# Fitting a helical minibinder to a C2 domain

How can helices grip a surface of strands and loops that mixes greasy side chains, charges and exposed backbone? Burying nonpolar groups is generally favorable, but polar groups that lose their water need new partners. Here an 82-residue minibinder meets that challenge on a C2 domain-containing protein from Pinidae, possibly represented by just one domain.

Target sequence: MDSQYIGLLKVAVIRGTNLVATDLLNTTSDPYVMVSLGKQTVKTRTVKRSLNPEWDDELTVGVPSPTVQLKVEVMDKDRFSKDEFLGGTKVDLEPFVTIAMKYHKETTNNNMRDHKKVKEIGRVLASQHSELVKDSPILCKGGKVQQNLHLKLNDAKSGEIEIELTWVHIN

Starting binder: NEEDEEEDEELLAELKELAKELKRKKRRNSKGSEIAKALISQAEQVLEMADDDGNSENQKESIRVVIQLIRPALEKLDASDQ

Structure prediction before any mutation:
């Protein structure tokens, strides 16, 4: 049976900064991150009592096409009530996936030179993508296509999240 | 609903069995280990969420996706062993 997926996306959820504290008596949060692609949802572990959490957690989702969006939502874990939304954003994966697939095709069809060097093979500009805090190069390092993203959290008074994408190609 | 609960148990059992098989075959065949490692990780993440949250529709779909990804990966590992 043929796969409906063109690859796997590894999403390293590195850290959040300046997250919102959500009520008058609570000056902190227990944040975790939900990452969704299509109908898939995965989540990080919870970091207790931090508005600047360092999750350093890697999540994996399947990618059905280049035109999907990655949804990133930061949640406050609550022990006795529903978890509270702290902010989120959507990432257009098309530039990353398109470049990653092009690089894979070129590597398969041609002899590639030294894979030890880090090479910038694309770039997504913050001037064209409002969710980005800064320009985000797409890199080839050790034969892996990766992109670090520093993202603003929408629907929140404050907060940013840093993630790193890695492409795993499926034949 | 008894029919839905039985289907959930079958999906979870299938994913657990496929993930165990993938771990076993990965250890015997070092090629293709990047895909296998990523899929094992995804399976473990999805199984952990199912334990935490129960029977949401998004979780059923996440389980189905991982199953769909693991089956071709197992077939590829079997072919490379031949």
């Amino acid at each position: 049976m043929d796969s409906q997926y063109i690859g796997l996306l590894k999403v390293a959820v590195i850290r959040g900064t300046n997250l919102v504290a959500t009520d008058l008596l609570n000056t902190t949060s227990d944040p975790y991150v939900m990452v969704s692609l299509g109908k898939q949802t995965v989540k990080t572990r919870t970091v207790k009592r931090s508005l600047n959490p360092e999750w350093d957690d890697e999540l994996t989702v399947g990618v059905p096409s280049p035109t999907v969006q990655l949804k990133v939502e930061v949640m406050d874990k609550d022990r006795f009530s529903k978890d509270e939304f702290l902010g989120g954003t959507k990432v257009d994966l098309e530039p990353f996936v398109t470049i990653a697939m092009k690089y894979h095709k070129e590597t398969t069809n041609n002899n590639m030179r030294d894979h030890k060097k880090v090479k910038e093979i694309g770039r997504v500009l913050a001037s064209q993508h409002s969710e980005l805090v800064k320009d985000s190069p797409i890199l080839c390092k050790g034969g892996k296509v990766q992109q670090n993203l520093h993202l603003k959290l929408n629907d929140a008074k404050s907060g940013e999240i840093e993630i790193e994408l890695t492409w795993v190609h499926i034949n | 609903n008894e029919e839905d609960e039985e289907e959930d148990e079958e999906l979870l059992a299938e994913l657990k069995e496929l993930a165990k098989e993938l771990k076993r075959k990965k250890r015997r065949n070092s090629k293709g280990s990047e895909i296998a490692k990523a899929l094992i990780s995804q399976a473990e993440q999805v199984l952990e969420m199912a334990d935490d949250d129960g029977n949401s529709e998004n979780q059923k779909e996440s389980i189905r996706v991982v199953i769909q990804l693991i089956r071709p990966a197992l077939e590829k590992l079997d072919a490379s062993d031949q």

Nothing is measured in a lab: every structure is computed, and each effect is judged from the predicted interface. Each candidate makes swaps in the template, the best binder so far, and is compared with it.

## Helix 2 along the strands

Problem: Is S33K+S41N predicted to compromise binding relative to the starting template?

Solution: No, it is a predicted improvement. Binder Ser41 only grazes the target, whereas Asn41 hydrogen-bonds to target Thr60 and the Glu58 backbone. Binder Ala38 gains a backbone hydrogen bond to target Thr60, though binder Glu34 loses its salt bridge to target Lys10. Position 33 has no steady contact either way, so the longer reach of Asn is the likelier cause, although it is not tested alone. This candidate becomes the template.

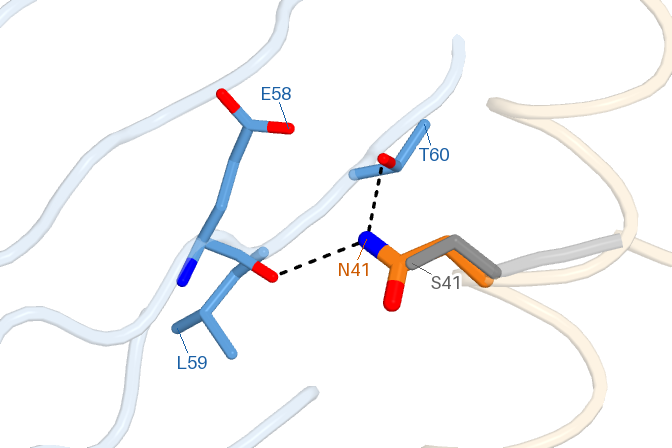
S41N beside target Glu58, Leu59 and Thr60, with the old side chain gray, the new one orange and target residues blue. Only one of the repeated predictions is pictured each time, with dashes for its possible hydrogen bonds; the description keeps to bonds found in a majority of the models.

Problem: Does I35L+Q42Y make the modelled binder stickier?

Solution: No, it is predicted to be less sticky. Binder Leu35 keeps isoleucine's contact with target Ile170 and adds Leu8. Binder Tyr42, like glutamine, touches target Gln40 and Thr60, and adds Val42 and Val61. However, binder Ala38 loses its hydrogen bond to target Thr60, and binder Asn41 its bond to target Glu58. The extra packing may come at their expense.

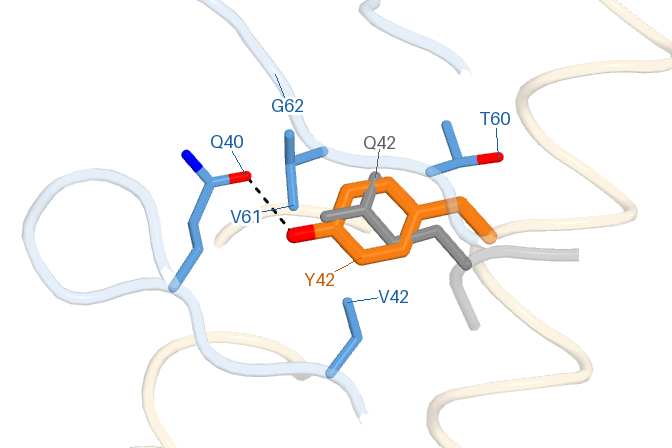
Q42Y near target Gln40, Val42, Thr60 and Val61.

Problem: Does I35P+V46A improve predicted binding?

Solution: No, predicted binding is worse. Binder position 35 trades target Ile170 for Val168, and position 46 loses its faint touch on target Thr41 and Val42. Binder Gln45 also loses its hold on target Val42 and the Thr60 backbone. Proline, lacking a backbone NH, may disturb helix 2.

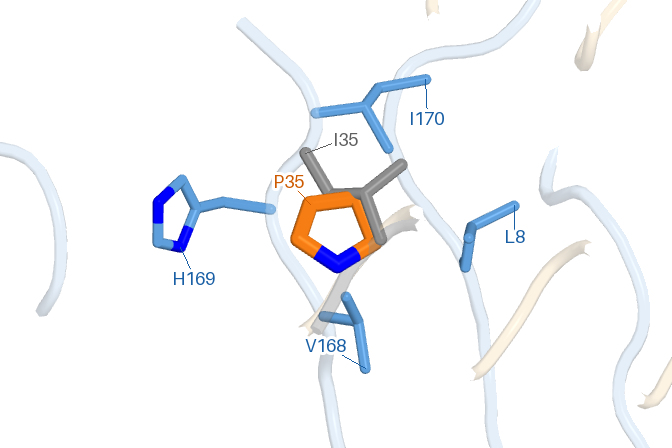
I35P near target Leu8, Val168 and Ile170.

## Where helices 2 and 3 meet the target

Problem: True or false: A38M+L69I weakens predicted binding.

Solution: True, it is predicted to be far weaker. Binder Ile69 rests on target Tyr5 and Leu8, just as leucine does. Binder Met38 reaches target Lys10 and Val168, but the contacts of binder Ile35 with target Ile170 and binder Asn41 with target Thr60 disappear. A larger residue at 38 may prop the helix away.

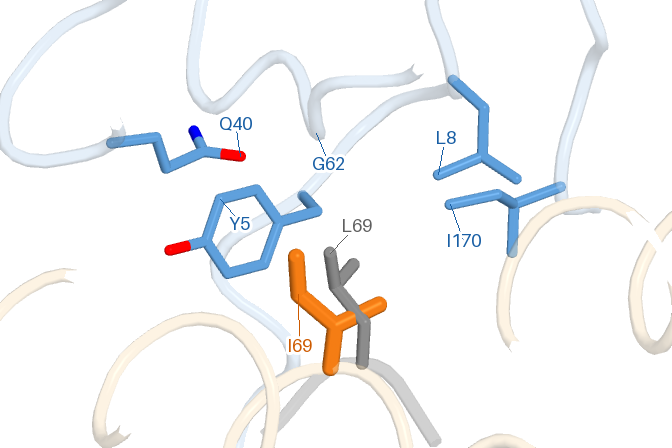
L69I near target Tyr5, Leu8 and Gln40.

Problem: What happens to predicted binding with E34Q+Q45D?

Solution: Predicted binding gets weaker. Binder Gln34 still touches target Val168 but lacks glutamate's salt bridge to target Lys144. Binder Asp45 keeps target Val42 while giving up Leu59 and glutamine's hydrogen bonds to the Glu58 and Thr60 backbone. Aspartate is shorter and cannot donate such bonds, which may contribute.

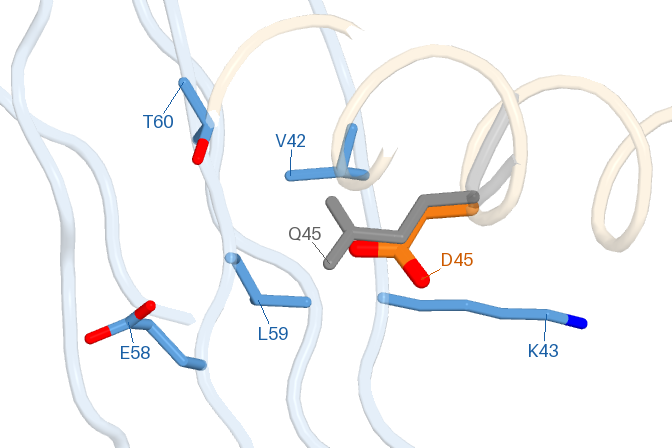
Q45D near target Val42, Glu58, Leu59 and Thr60.

Problem: Would S62F+Q68E be expected to bind less well than the template?

Solution: Yes, far less well in the prediction, which finds no reliable pose. In the template's helix 3, Ser62 hydrogen-bonds to the target's Thr41 backbone and Gln68 to target Gln4. Phenylalanine brings bulk and no hydroxyl, while glutamate adds charge, so either could be responsible.

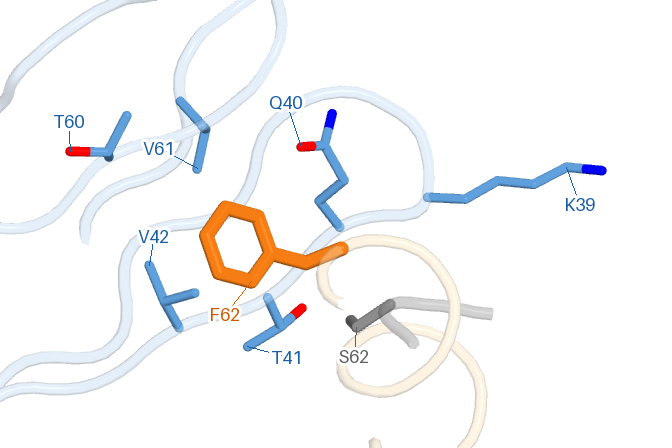
S62F near target Gln40, Thr41 and Val42.

Problem: Does I35T+L39E compromise predicted binding?

Solution: Yes, predicted binding suffers greatly, and the binder sits differently. Binder Ile35 and Leu39 normally cover target Ile170 and Leu8, respectively, but neither replacement keeps a steady contact. Polar and charged side chains probably suit this greasy patch poorly.

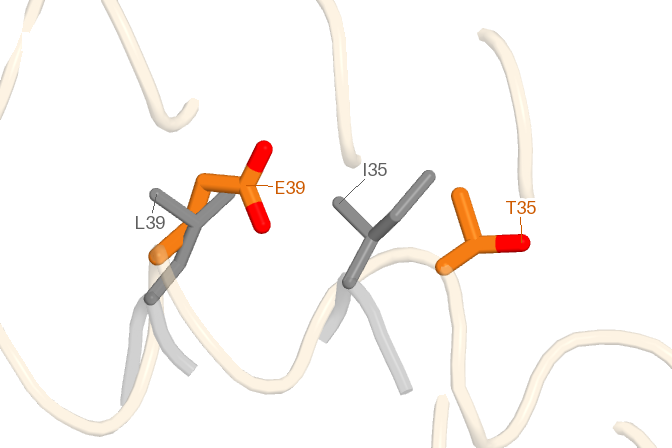
I35T+L39E with the old binder overlaid on the new pose, and no target residue near enough to draw.

Problem: Is Q45W+L69Y predicted to make the binder stickier?

Solution: No, the prediction is far less sticky, with no dependable placement. The swaps replace binder Gln45, which holds target Val42 and Glu58 through Thr60, and binder Leu69, which covers target Tyr5 and Leu8. One or both large rings may not fit.

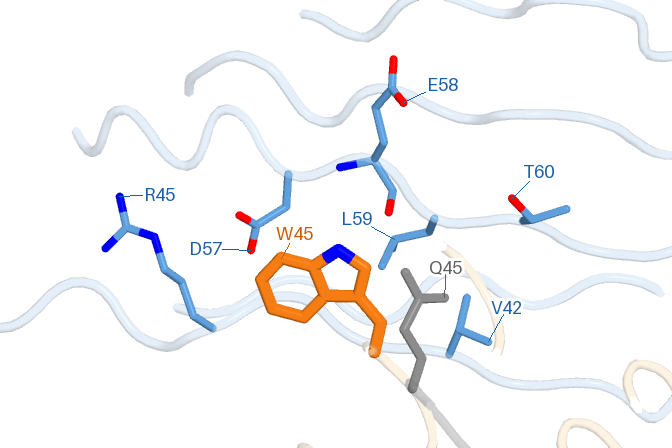
Q45W near target Val42, Arg45, Asp57 and Leu59.

## The middle of the interface and its flanks

Problem: Is N41M+D53S expected to bind better?

Solution: No, it is expected to bind worse. Binder Met41 only brushes target Glu58 and Thr60, where asparagine forms hydrogen bonds. Binder Ser53 gives up aspartate's salt bridge to target Lys43. Both polar losses plausibly matter, despite a new bond from binder Gln42 to the target's Thr60 backbone.

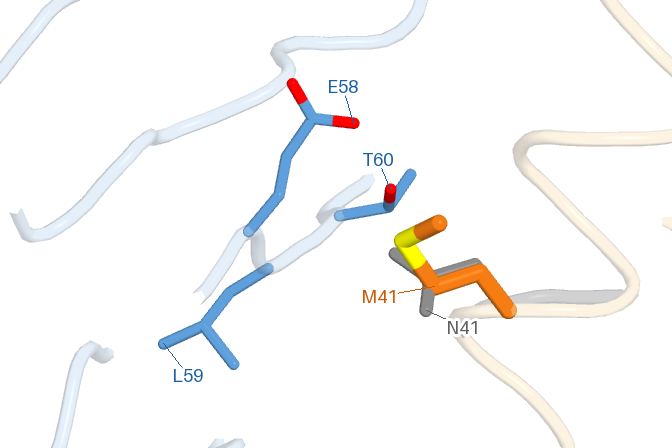
N41M beside target Glu58, Leu59 and Thr60.

Problem: True or false: I35Q+L39V makes a weaker binder in the model.

Solution: True, it is predicted to be much weaker, and its position is uncertain. Glutamine replaces the binder's nonpolar partner for target Ile170, and valine shortens its partner for target Leu8. Poorer coverage of that patch is a reasonable inference.

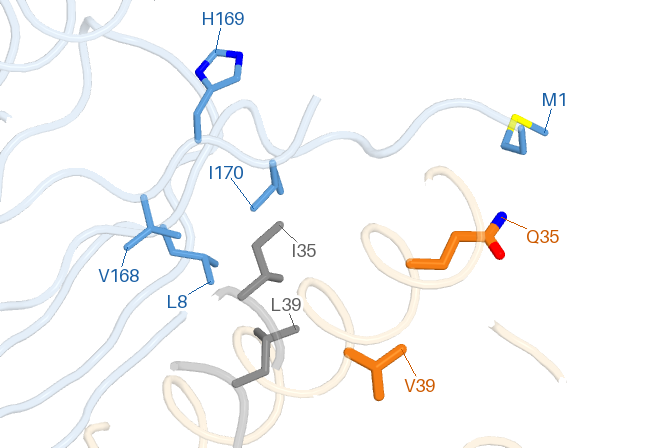
I35Q+L39V overlaid on the template's pose, near target Leu8, Val168 and Ile170.

Problem: How does predicted binding respond to A38L+Q45M?

Solution: Predicted binding weakens. Binder Leu38 reaches target Leu8, Lys10 and Val168. Binder Met45 lies against target Val42, Lys43 and Leu59, without glutamine's hydrogen bonds. Binder Asn41 also loses its bonds to target Glu58 and Thr60. As with Met38, added bulk may unsettle neighboring contacts.

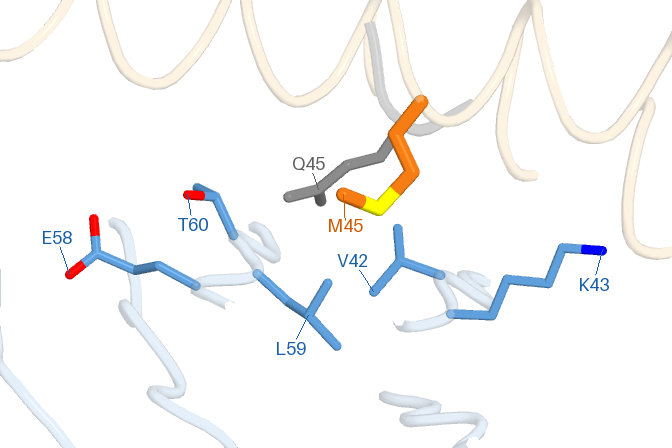
Q45M near target Val42, Lys43 and Leu59.

Problem: Would L39I+N41R bind less well than the template in the model?

Solution: Yes, it is predicted to bind less well. Binder Ile39 keeps leucine's contact with target Leu8. Binder Arg41 retains the bond to the target's Glu58 backbone and gains a salt bridge to Asp57, but neither it nor binder Ala38 bonds to target Thr60 any longer. An exposed salt bridge may be too little compensation.

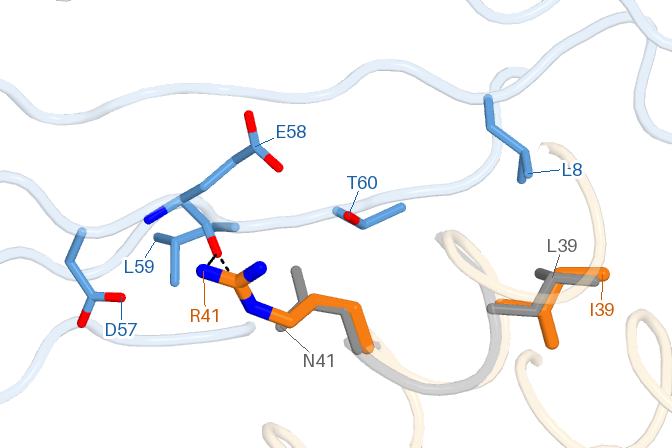
L39I+N41R near target Leu8, Asp57, Glu58 and Thr60.

Problem: Is R28T+Q45F predicted to compromise binding?

Solution: No, it is a predicted improvement, and the pose shifts. Binder position 28, in helix 1, has no steady contact before or after. Binder Phe45 gives up glutamine's hydrogen bonds and target Val42, keeps Leu59, and settles against Thr44, Arg45 and Asp57. Binder Glu48 gains a salt bridge to target Arg45, and binder Gln42 bonds to the target's Thr60 backbone as binder Ala38 and Asn41 lose their hydrogen bonds.

The flat ring may fill this spot better than Asp or Met, though neither swap is isolated and Trp is tried only alongside L69Y. This candidate becomes the template.

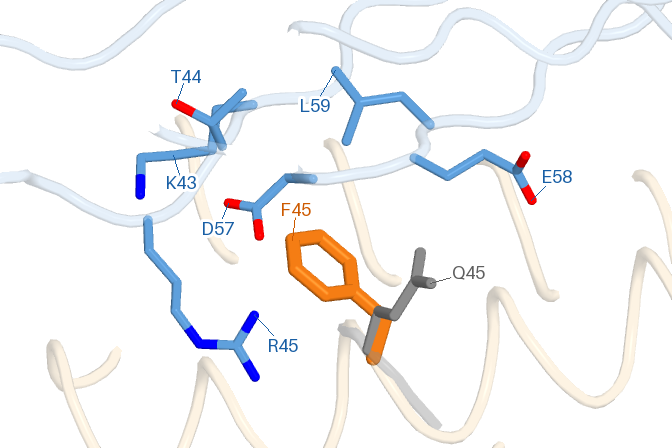
Q45F near target Thr44, Arg45, Asp57 and Leu59, with the old binder overlaid on the new pose.

## Positions 35 and 42 and the face of helix 3

Problem: Does Q42L+Q68K make the binder stickier in the prediction?

Solution: No, it is predicted to be far less sticky, without a trustworthy pose. In the template, Gln42 leans on target Leu59 and Thr60 and bonds to the Thr60 backbone, which a leucine side chain cannot do. Binder Gln68 now has no steady contact, making position 42 the likelier cause.

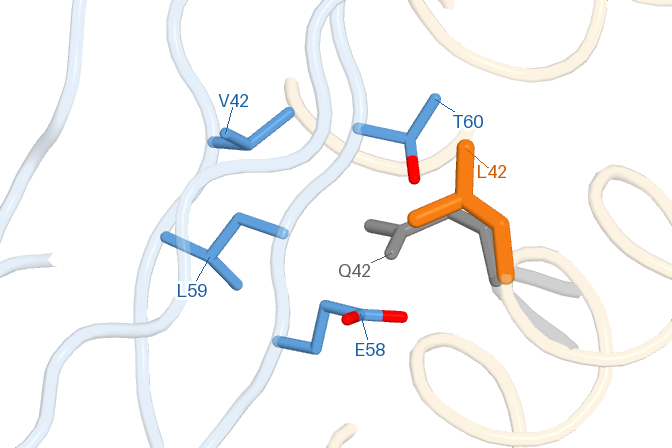
Q42L overlaid on the template's pose, near target Leu59 and Thr60.

Problem: Does predicted binding go up with I35Q+Q42L?

Solution: No, predicted binding falls sharply, and no clear arrangement emerges. The binder gives up both its nonpolar partner for target Ile170 and its amide beside target Thr60. Exchanging polar and nonpolar character probably mismatches one or both sites.

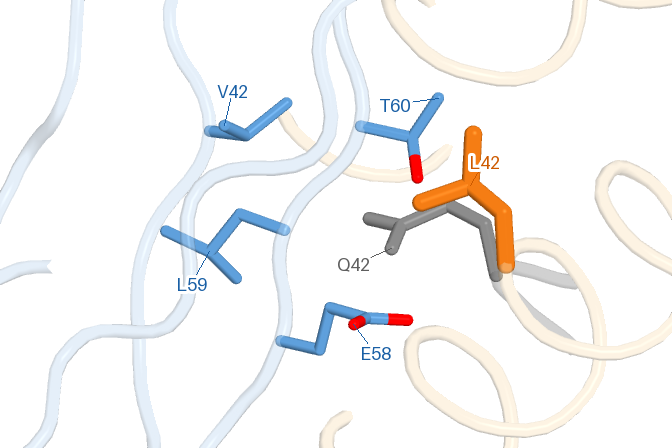
Q42L overlaid on the template's pose, beside target Val42, Leu59 and Thr60.

Problem: True or false: I35Q+Q68K is predicted to weaken the binder.

Solution: True, predicted binding is far weaker, with no convincing pose. Binder Gln42 is retained this time, and Gln68 has no steady contact to lose. That points toward the loss of binder Ile35 against target Ile170, though the added lysine could contribute.

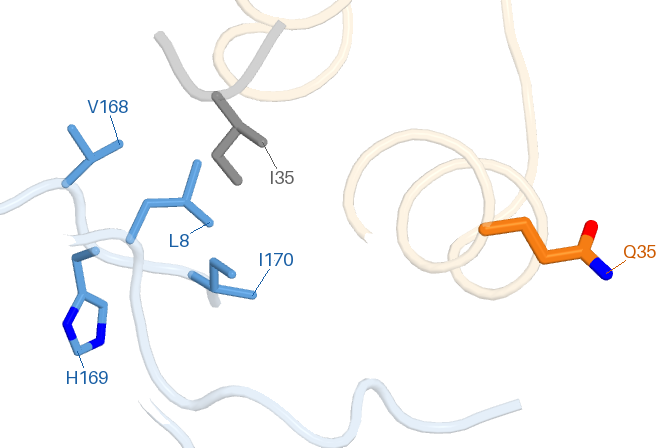
I35Q overlaid on the template's pose, near target Leu8, Val168 and Ile170.

Problem: What is expected to happen to binding with I35Q+S62T?

Solution: Predicted binding gets much weaker, and the placement is unreliable. Binder Ser62 now touches target Val42 and bonds to the Lys43 backbone. Threonine keeps a hydroxyl but adds a methyl group that might crowd the spot. Because every I35Q candidate so far fares very poorly, this says little about threonine itself.

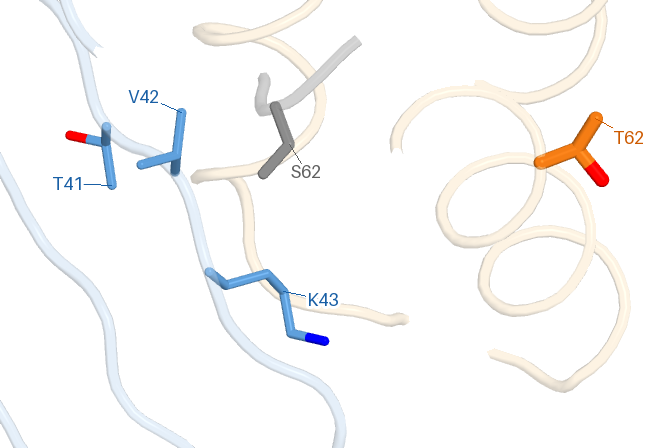
S62T overlaid on the template's pose, near target Thr41, Val42 and Lys43.

Problem: Would I35K+L69Y be predicted to bind less well than the template?

Solution: Yes, far less well in the model, which cannot place it with confidence. Lysine brings charge to the binder position facing target Ile170. Tyrosine enlarges binder Leu69, now nestled against target Tyr5, Thr60 and Val61. Either change could spoil a nonpolar contact.

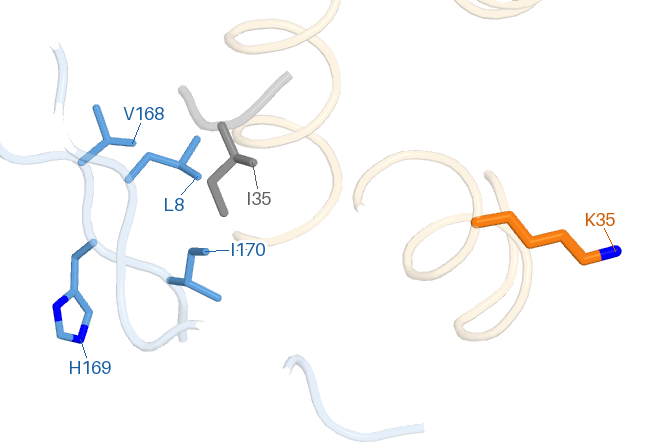
I35K overlaid on the template's pose, near target Leu8, Val168 and Ile170.

## What this target wants

The best design overall carries R28T+S33K+S41N+Q45F. It is predicted to bind better than the starting binder, with a confidently modelled interface.

Final binder: NEEDEEEDEELLAELKELAKELKRKKRTNSKGKEIAKALINQAEFVLEMADDDGNSENQKESIRVVIQLIRPALEKLDASDQ

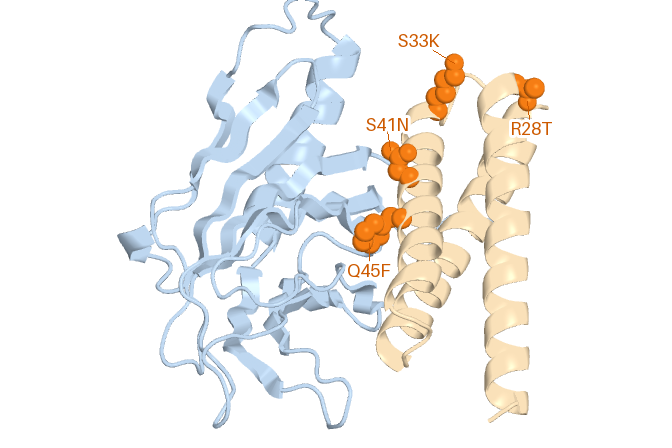
The whole final complex, with the target pale blue, the binder pale orange and side chains that differ from the start as orange spheres.

Because swaps come in pairs, each preference is an inference. The predictions favor nonpolar binder residues at Ile35 against target Ile170, Leu39 against target Leu8, and Leu69 against target Tyr5, Thr60 and Val61. They also favor a phenyl ring at binder position 45, lying across target Thr44, Arg45, Asp57 and Leu59.

Exposed target backbone appears to suit polar partners: binder Gln42 at target Thr60 and the small binder Ser62 at target Lys43. Binder Glu48 and Asp53 supply negative charge for target Arg45 and Lys43, respectively. Binder Asn41 is carried forward, although its hydrogen bonds belong to the earlier pose.

The predictions disfavor polar, charged or proline residues at binder position 35, bulk at 38, leucine or tyrosine at 42, and large rings at 62 or 69. Even leucine–isoleucine exchanges appear only in candidates predicted to bind worse, so shape may matter alongside greasiness.